The target is the citrate lyase acyl carrier protein, and the binder is an antibody Fv with chains VH and VL. Every gain or loss in binding here, like every structure, is computed rather than measured.

Target sequence: MSKKCETAHAGTLESSDVFVRVIPVDTKGVEIELESSVEEIYGDAIRALVLETLKKMKIEGVKLIIQDKGALEYVIKARVQTAILRALGEDKPDWGVL

Starting design: VH: QVQLQESGPGLVKPSQTLSLTCSFSGFSLSKKSNRVGWIRQPSGKGLEWLAHIRSKDKKKYNPSLKSRLTISKDTSKNQVSLKITSVTAADTAVYFCARLEFISNAFDSWGQGTLVTVSS VL: DIQMTQSTSSLSASVGDRVTITCRASQSVHNNVNWYQQKPGKAVKLLIYWAKELQSGVPSRFSGSGSGTDYTLTISSLQQEDFATYFCQQDYGYPYTFGQGTKLEIK

Numbering runs sequentially along each chain. Binder residues carry VH or VL; all others belong to the target.

The site spans several strands, nearby loops and part of a helix. It mixes hydrophobic residues (Leu13, Phe19, Ile23, Ile65) with charged ones (Arg21, Glu33, Glu35, Glu39). At the start, VH Phe102 and VH Ile103 of CDR-H3 lie across the strands, VL Trp50 rests against His9, Phe19 and Arg21, and VL Tyr92 meets Ile23 and Pro24.

## Variant 1: VH 103

Q: Is the VH Ile103Arg version a better binder than the running best, our starting design?

A: No, it is predicted to be far poorer. The isoleucine nestles against Leu13, Phe19 and Gln67, whereas the variant has no reliable placement on the target. A charge may suit this largely hydrophobic patch badly, at least in this background.

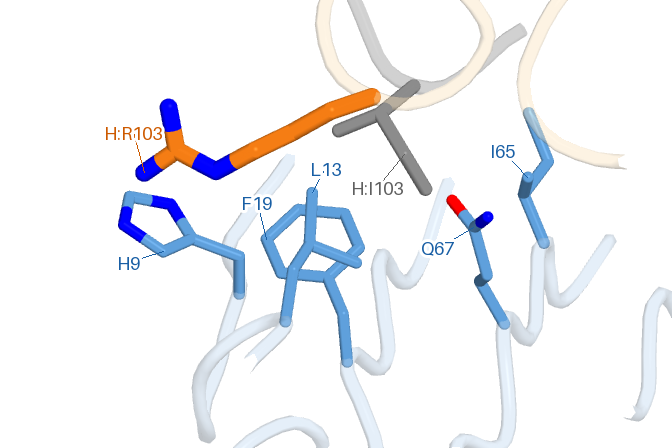
VH Ile103Arg near Leu13, Phe19 and Gln67, with the old side chain gray, the new one orange and target residues blue. The close-ups each come from a single predicted structure, whose polar contacts are dashed; the text counts only contacts that most of the models share.

## Variant 2: CDR-H3 and CDR-L1

Q: Suppose VH Phe102Leu, VH Asn105Glu and VL His30Tyr were present. Would binding become poorer?

A: Yes, far poorer in the prediction. Originally, VH Phe102 covers Glu33, Glu35, Ile65 and Gln67, VH Asn105 grazes Arg21, and VL His30 engages Cys5, Thr7 and Pro24. No dependable complex emerges, and we cannot assign the loss to one edit.

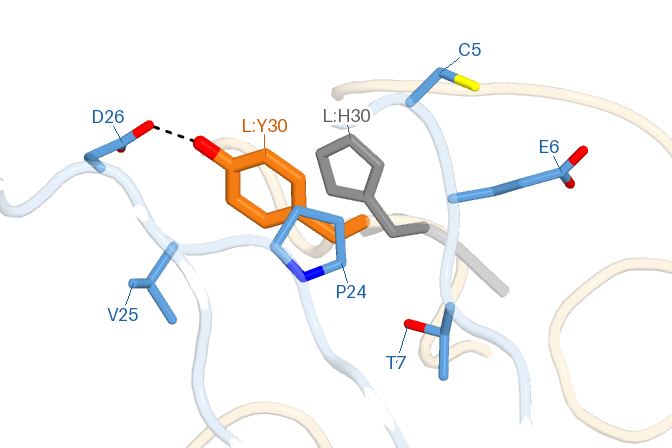
VL His30Tyr beside target Cys5, Thr7 and Pro24.

## Variant 3: VH 54

Q: Claim: the VH Arg54Lys variant and the running best bind about equally. True or false?

A: False; the variant is predicted to bind better, and the edit is carried forward. In CDR-H2, arginine forms a salt bridge with Glu33, while the shorter lysine hardly reaches it. VL Asn32 also loses its hydrogen bond to Thr7. These contacts do not explain the gain.

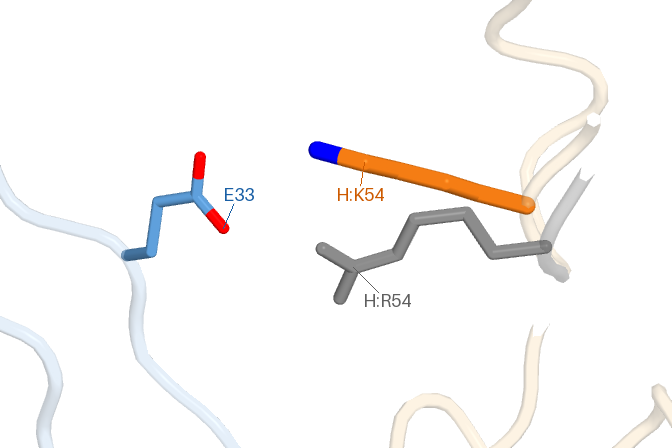
VH Arg54Lys beside target Glu33.

## Variant 4: VH 104, VL 30 and VL 93

Q: Before we order VH Ser104Thr, VL His30Tyr and VL Gly93Lys together, do they hurt binding?

A: No, they are predicted to help, and all three join the running best. In CDR-L3, VL Lys93 forms a salt bridge with Asp26, where glycine had no lasting contact. VL Tyr30 keeps the backbone hydrogen bond to Thr7 and the packing against Pro24, VH Thr104 brushes Arg21, and VL Asn32 regains Thr7. The new charge pair plausibly contributes, but its effect is not isolated.

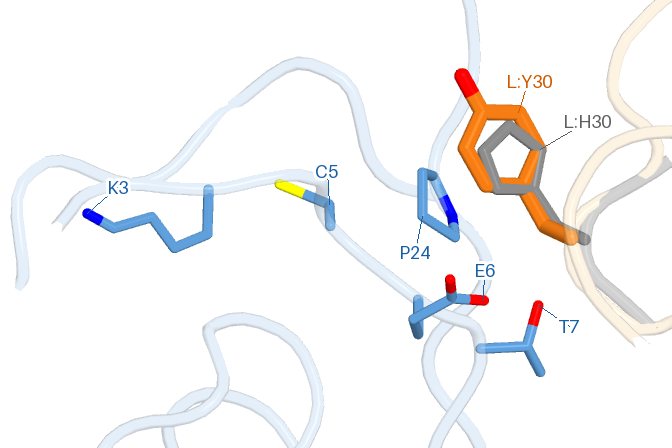
VL His30Tyr among target Glu6, Thr7 and Pro24.

## Variant 5: VH 105

Q: Could you check whether VH Asn105Asp improves on the running best?

A: It does not; computed binding is far weaker. The asparagine has no persistent partner, and aspartate only skims Arg21 and Ile65. Perhaps this short carboxylate sheds water without gaining a proper salt bridge, though such faint contacts leave the large loss unexplained.

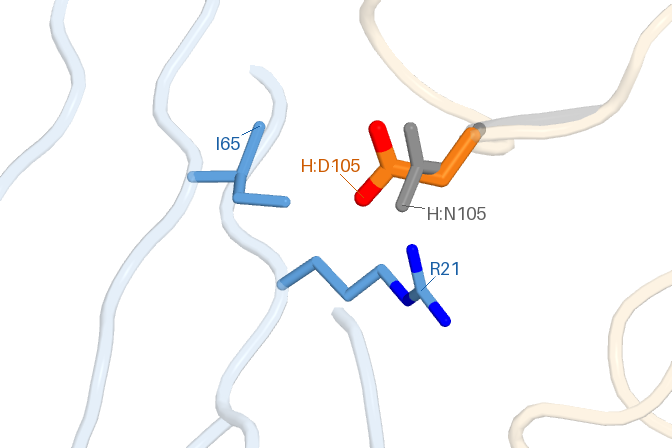
VH Asn105Asp with target Arg21 and Ile65.

## Variant 6: VH 100, 102 and 105

Q: Suppose we add VH Leu100Glu, VH Phe102Leu and VH Asn105Glu. Is the binder poorer?

A: No, it is predicted to be about as good, and the running best stays. VH Leu102 holds Glu33 and Ile65 but gives up Glu35 and Gln67. VH Glu105, longer than aspartate, forms salt bridges with Arg21 and Lys63 and leans on Ile65, while VH Glu100 finds no partner. Elsewhere, the VH Ile103 backbone bonds to Arg21, and VH Lys32 settles against Glu39 but nears the like-charged Arg47. Gains and losses may cancel.

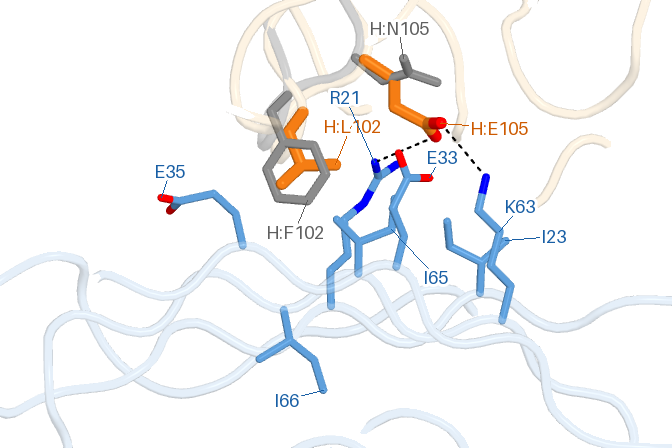
VH Phe102Leu and VH Asn105Glu near target Arg21, Glu33, Lys63 and Ile65.

## Variant 7: VH 102, 103 and 105

Q: Claim: VH Phe102Leu, VH Ile103Arg and VH Asn105Glu together leave binding about equal. True or false?

A: False; modelled binding is worse. The antibody repositions, bringing VH Leu102 to Leu13, taking VH Arg103 off Gln67 and putting VH Glu105 near the similarly negative Glu33. A new salt bridge from VH Arg35 to Glu35 apparently fails to compensate. The same glutamate edit can thus meet quite different neighbours.

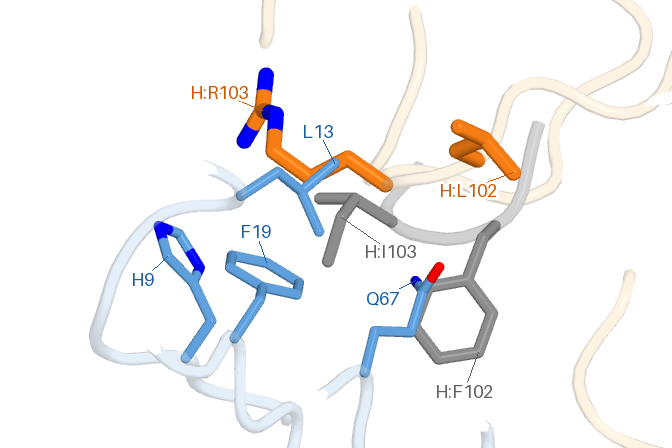
VH Phe102Leu and VH Ile103Arg near target Leu13, Phe19 and Gln67, with the old binder overlaid on the new pose.

## Variant 8: Leucine at VH 102

Q: Before VH Phe102Leu goes on the order sheet alone, does it hurt?

A: Yes, predicted binding suffers. Leucine retains Ile65 but loses Glu33, Glu35 and Gln67. A broad, flat ring probably spans the carbon-rich stems of these polar side chains in a way leucine cannot.

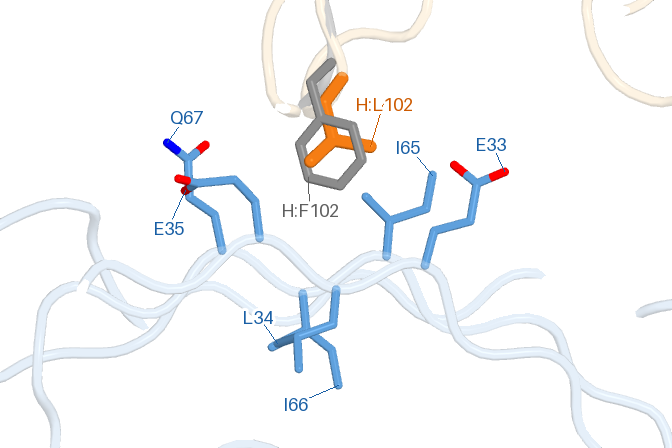
VH Phe102Leu with target Glu33, Glu35, Ile65 and Gln67.

## Variant 9: VH 31

Q: Is the VH Lys31Ser version better than the running best?

A: No, they are computed to be on par, and the edit is not kept. Neither residue at this CDR-H1 position holds on to the target. Nearby VH Ser33 gains a hydrogen bond to Gln67, without evident benefit.

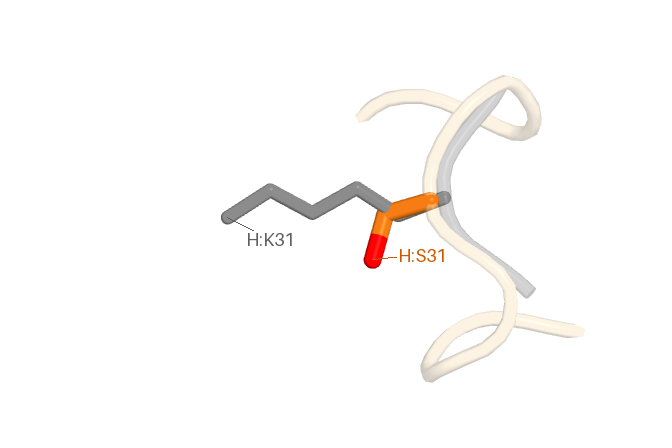
VH Lys31Ser, with no target residue close enough to draw.

## Variant 10: Serine at VH 102

Q: Suppose VH Phe102Ser were present. Would binding weaken?

A: Yes, the predicted loss is large. All the ring's packing disappears, leaving a backbone hydrogen bond to Gln67, and VH Ile103 also slips off Gln67. The progression from phenylalanine through leucine to serine suggests that nonpolar surface area matters here.

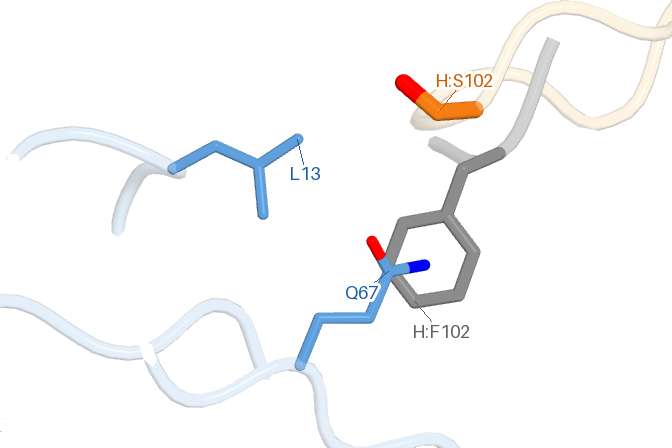
VH Phe102Ser near target Leu13 and Gln67, with the old binder overlaid on the new pose.

## Variant 11: VH 55, VH 103 and VL 31

Q: Claim: a variant with VH Ser55Ala, VH Ile103Arg and VL Asn31Asp roughly matches the running best. True or false?

A: True, as predicted binding goes, so the running best stands. VH Arg103 keeps Leu13 and Phe19, presumably through its aliphatic stem, but loses Gln67. VL Asp31 trades a faint touch on Glu6 for one on Arg21, and VH Ala55 stays uninvolved. VH Phe102 gains Leu34, while VL Asn32 loses Thr7. The arginine so costly in variant 1 is tolerated here, whether through its companion edits or those carried forward.

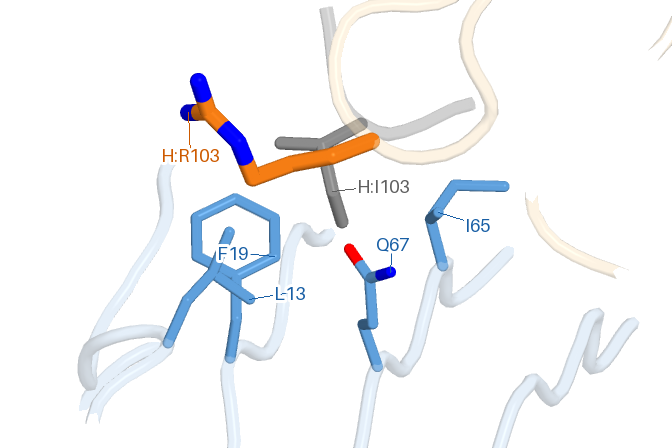
VH Ile103Arg against target Leu13, Phe19, Ile65 and Gln67.

## Variant 12: VH 32

Q: Before I order VH Lys32Tyr, tell me: does it hurt binding?

A: Yes, binding is expected to suffer. Tyrosine still lies against Glu35 but cannot replace lysine's salt bridge with Glu39 on the helix. This acidic corner seems to reward positive charge.

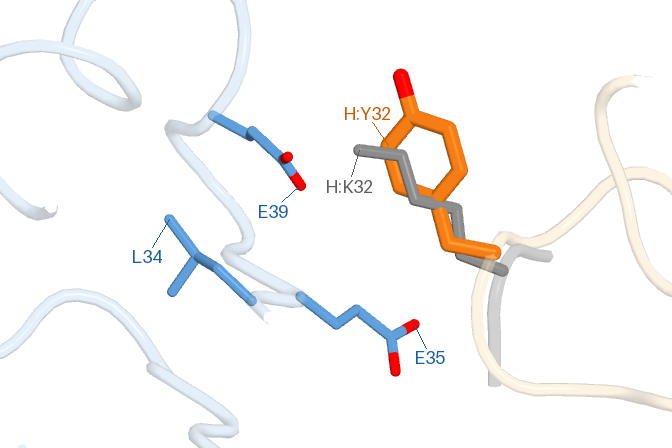
VH Lys32Tyr beside target Glu35 and Glu39.

## Variant 13: VH 32, VH 54 and VL 30

Q: Do VH Lys32Gly, VH Lys54His and VL Tyr30Phe make a better binder than the running best?

A: No, a poorer one by prediction. VL Phe30 preserves the contacts with Thr7 and Pro24, and VH His54, like the lysine, has no stable partner. VH Gly32 loses Glu39 and scarcely meets Glu35, making it the likeliest cause, even though VH Lys56 and VH Ser33 take up those respective partners.

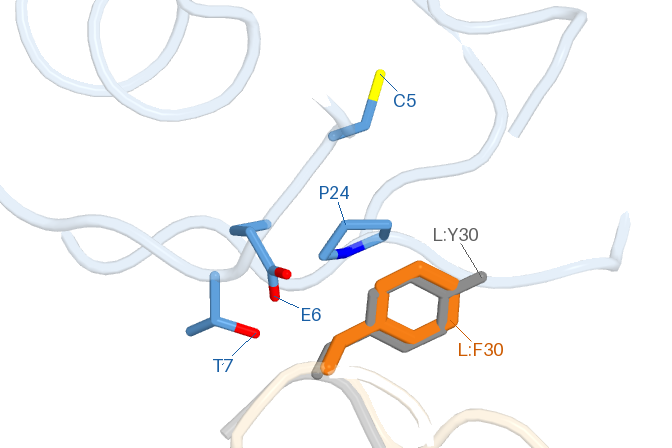
VL Tyr30Phe near target Thr7 and Pro24.

## Variant 14: Leucines in both chains

Q: Suppose we introduce VH Ile103Leu, VL Tyr30Leu and VL Asn31Leu. Would this be a poorer binder?

A: Yes, a much poorer one in the model. The old residues touch the Leu13 and Phe19 patch, Thr7 and Pro24, and, marginally, Glu6. Leucine's shape may fit less well, but without a trustworthy arrangement of the complex we cannot tell where.

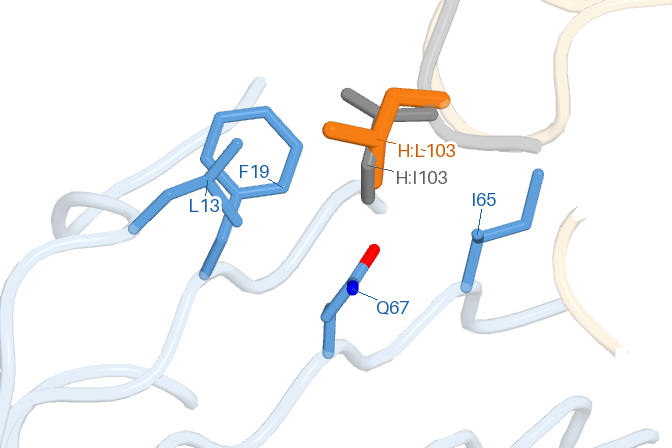
VH Ile103Leu with target Leu13, Phe19 and Gln67.

## Variant 15: VL 32

Q: Claim: VL Asn32Asp leaves binding about where it is. True or false?

A: False; predicted binding is far worse. Asparagine hydrogen-bonds to Thr7 and Arg21, and the variant finds no convincing binding position. An acid beside arginine looks attractive, but aspartate's side chain cannot donate a hydrogen bond as the amide can, which may be what this spot requires.

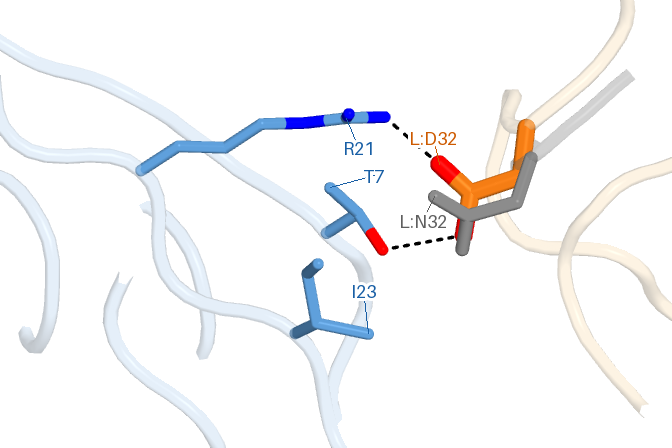
VL Asn32Asp near target Thr7, Arg21 and Ile23.

## Variant 16: VH 32, VH 102 and VL 50

Q: Before ordering VH Lys32Arg, VH Phe102Lys and VL Trp50Tyr, should we expect them to hurt?

A: Yes, computed binding falls sharply. The new contacts are too uncertain to read. VH Arg32 keeps the charge, but the ring over Ile65 is gone and the CDR-L2 ring against His9, Phe19 and Arg21 shrinks. Other VH 102 variants cast suspicion on the new lysine without clearing its companions.

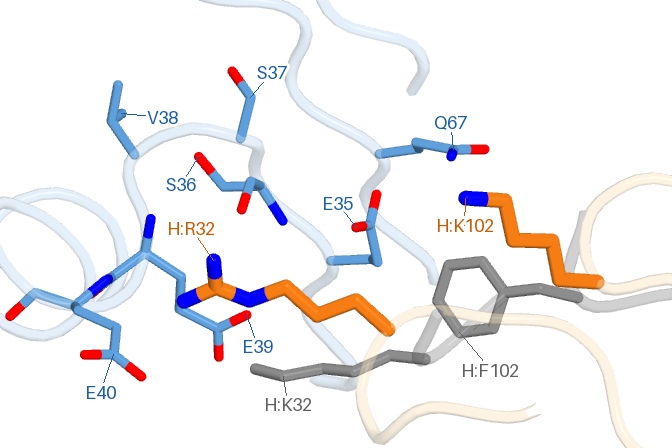
VH Phe102Lys and VH Lys32Arg near target Glu35, Glu39 and Gln67, with the variant overlaid on the earlier pose.

## Variant 17: VH 103, VL 30 and VL 32

Q: Is the version with VH Ile103Phe, VL Tyr30Arg and VL Asn32His better than the running best?

A: No, it is predicted to be far poorer. The edits replace residues that contact Phe19, Pro24, Thr7 and Arg21, and no well-defined complex results. Bulkier side chains may crowd the interface, but their separate effects are unknown.

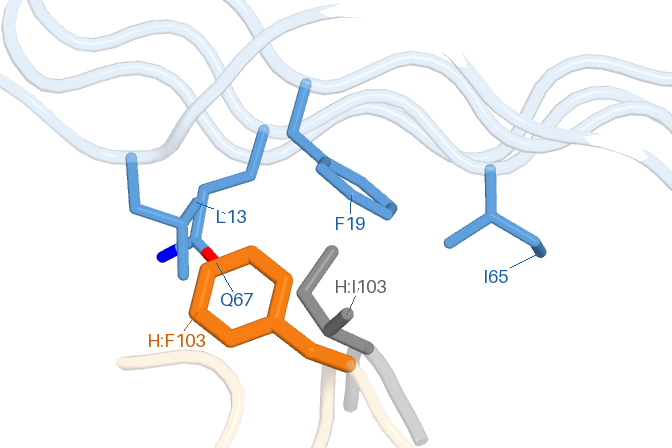
VH Ile103Phe near target Leu13, Phe19 and Gln67, with the variant overlaid on the earlier pose.

## What the predictions favor

The overall best is variant 4, carrying VH Arg54Lys, VH Ser104Thr, VL His30Tyr and VL Gly93Lys. It is predicted to bind far better than the start, although its modelled interface is only moderately certain.

Final design: VH: QVQLQESGPGLVKPSQTLSLTCSFSGFSLSKKSNRVGWIRQPSGKGLEWLAHIKSKDKKKYNPSLKSRLTISKDTSKNQVSLKITSVTAADTAVYFCARLEFITNAFDSWGQGTLVTVSS VL: DIQMTQSTSSLSASVGDRVTITCRASQSVYNNVNWYQQKPGKAVKLLIYWAKELQSGVPSRFSGSGSGTDYTLTISSLQQEDFATYFCQQDYKYPYTFGQGTKLEIK

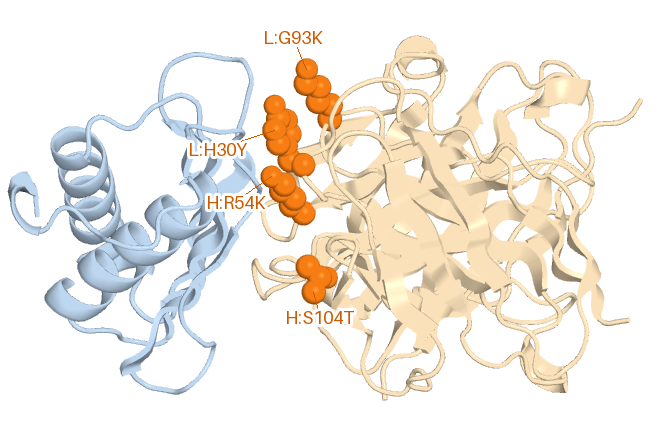
The final complex, with the target pale blue, the binder pale orange and side chains that differ from the start as orange spheres.

The predictions favor a hydrophobic core over the strands. The clearest preference is for phenylalanine at VH 102, spanning Ile65 and its polar neighbours. Isoleucine at VH 103 suits Leu13 and Phe19, with arginine tolerated only in one combination. VL Tyr30, VL Trp50 and VL Tyr92 add aromatic packing, though none is tested alone.

Around that core, they favor a neutral amide at VL 32 for Thr7 and Arg21, and lysine at VH 32 for Glu39. Lysine at VL 93, facing Asp26, belongs to a favorable set of edits, and lysine is preferred to arginine at VH 54 for unclear reasons. They argue against shrinking VH 102, removing the charge at VH 32, and placing aspartate at VL 32 or VH 105 merely because Arg21 is nearby.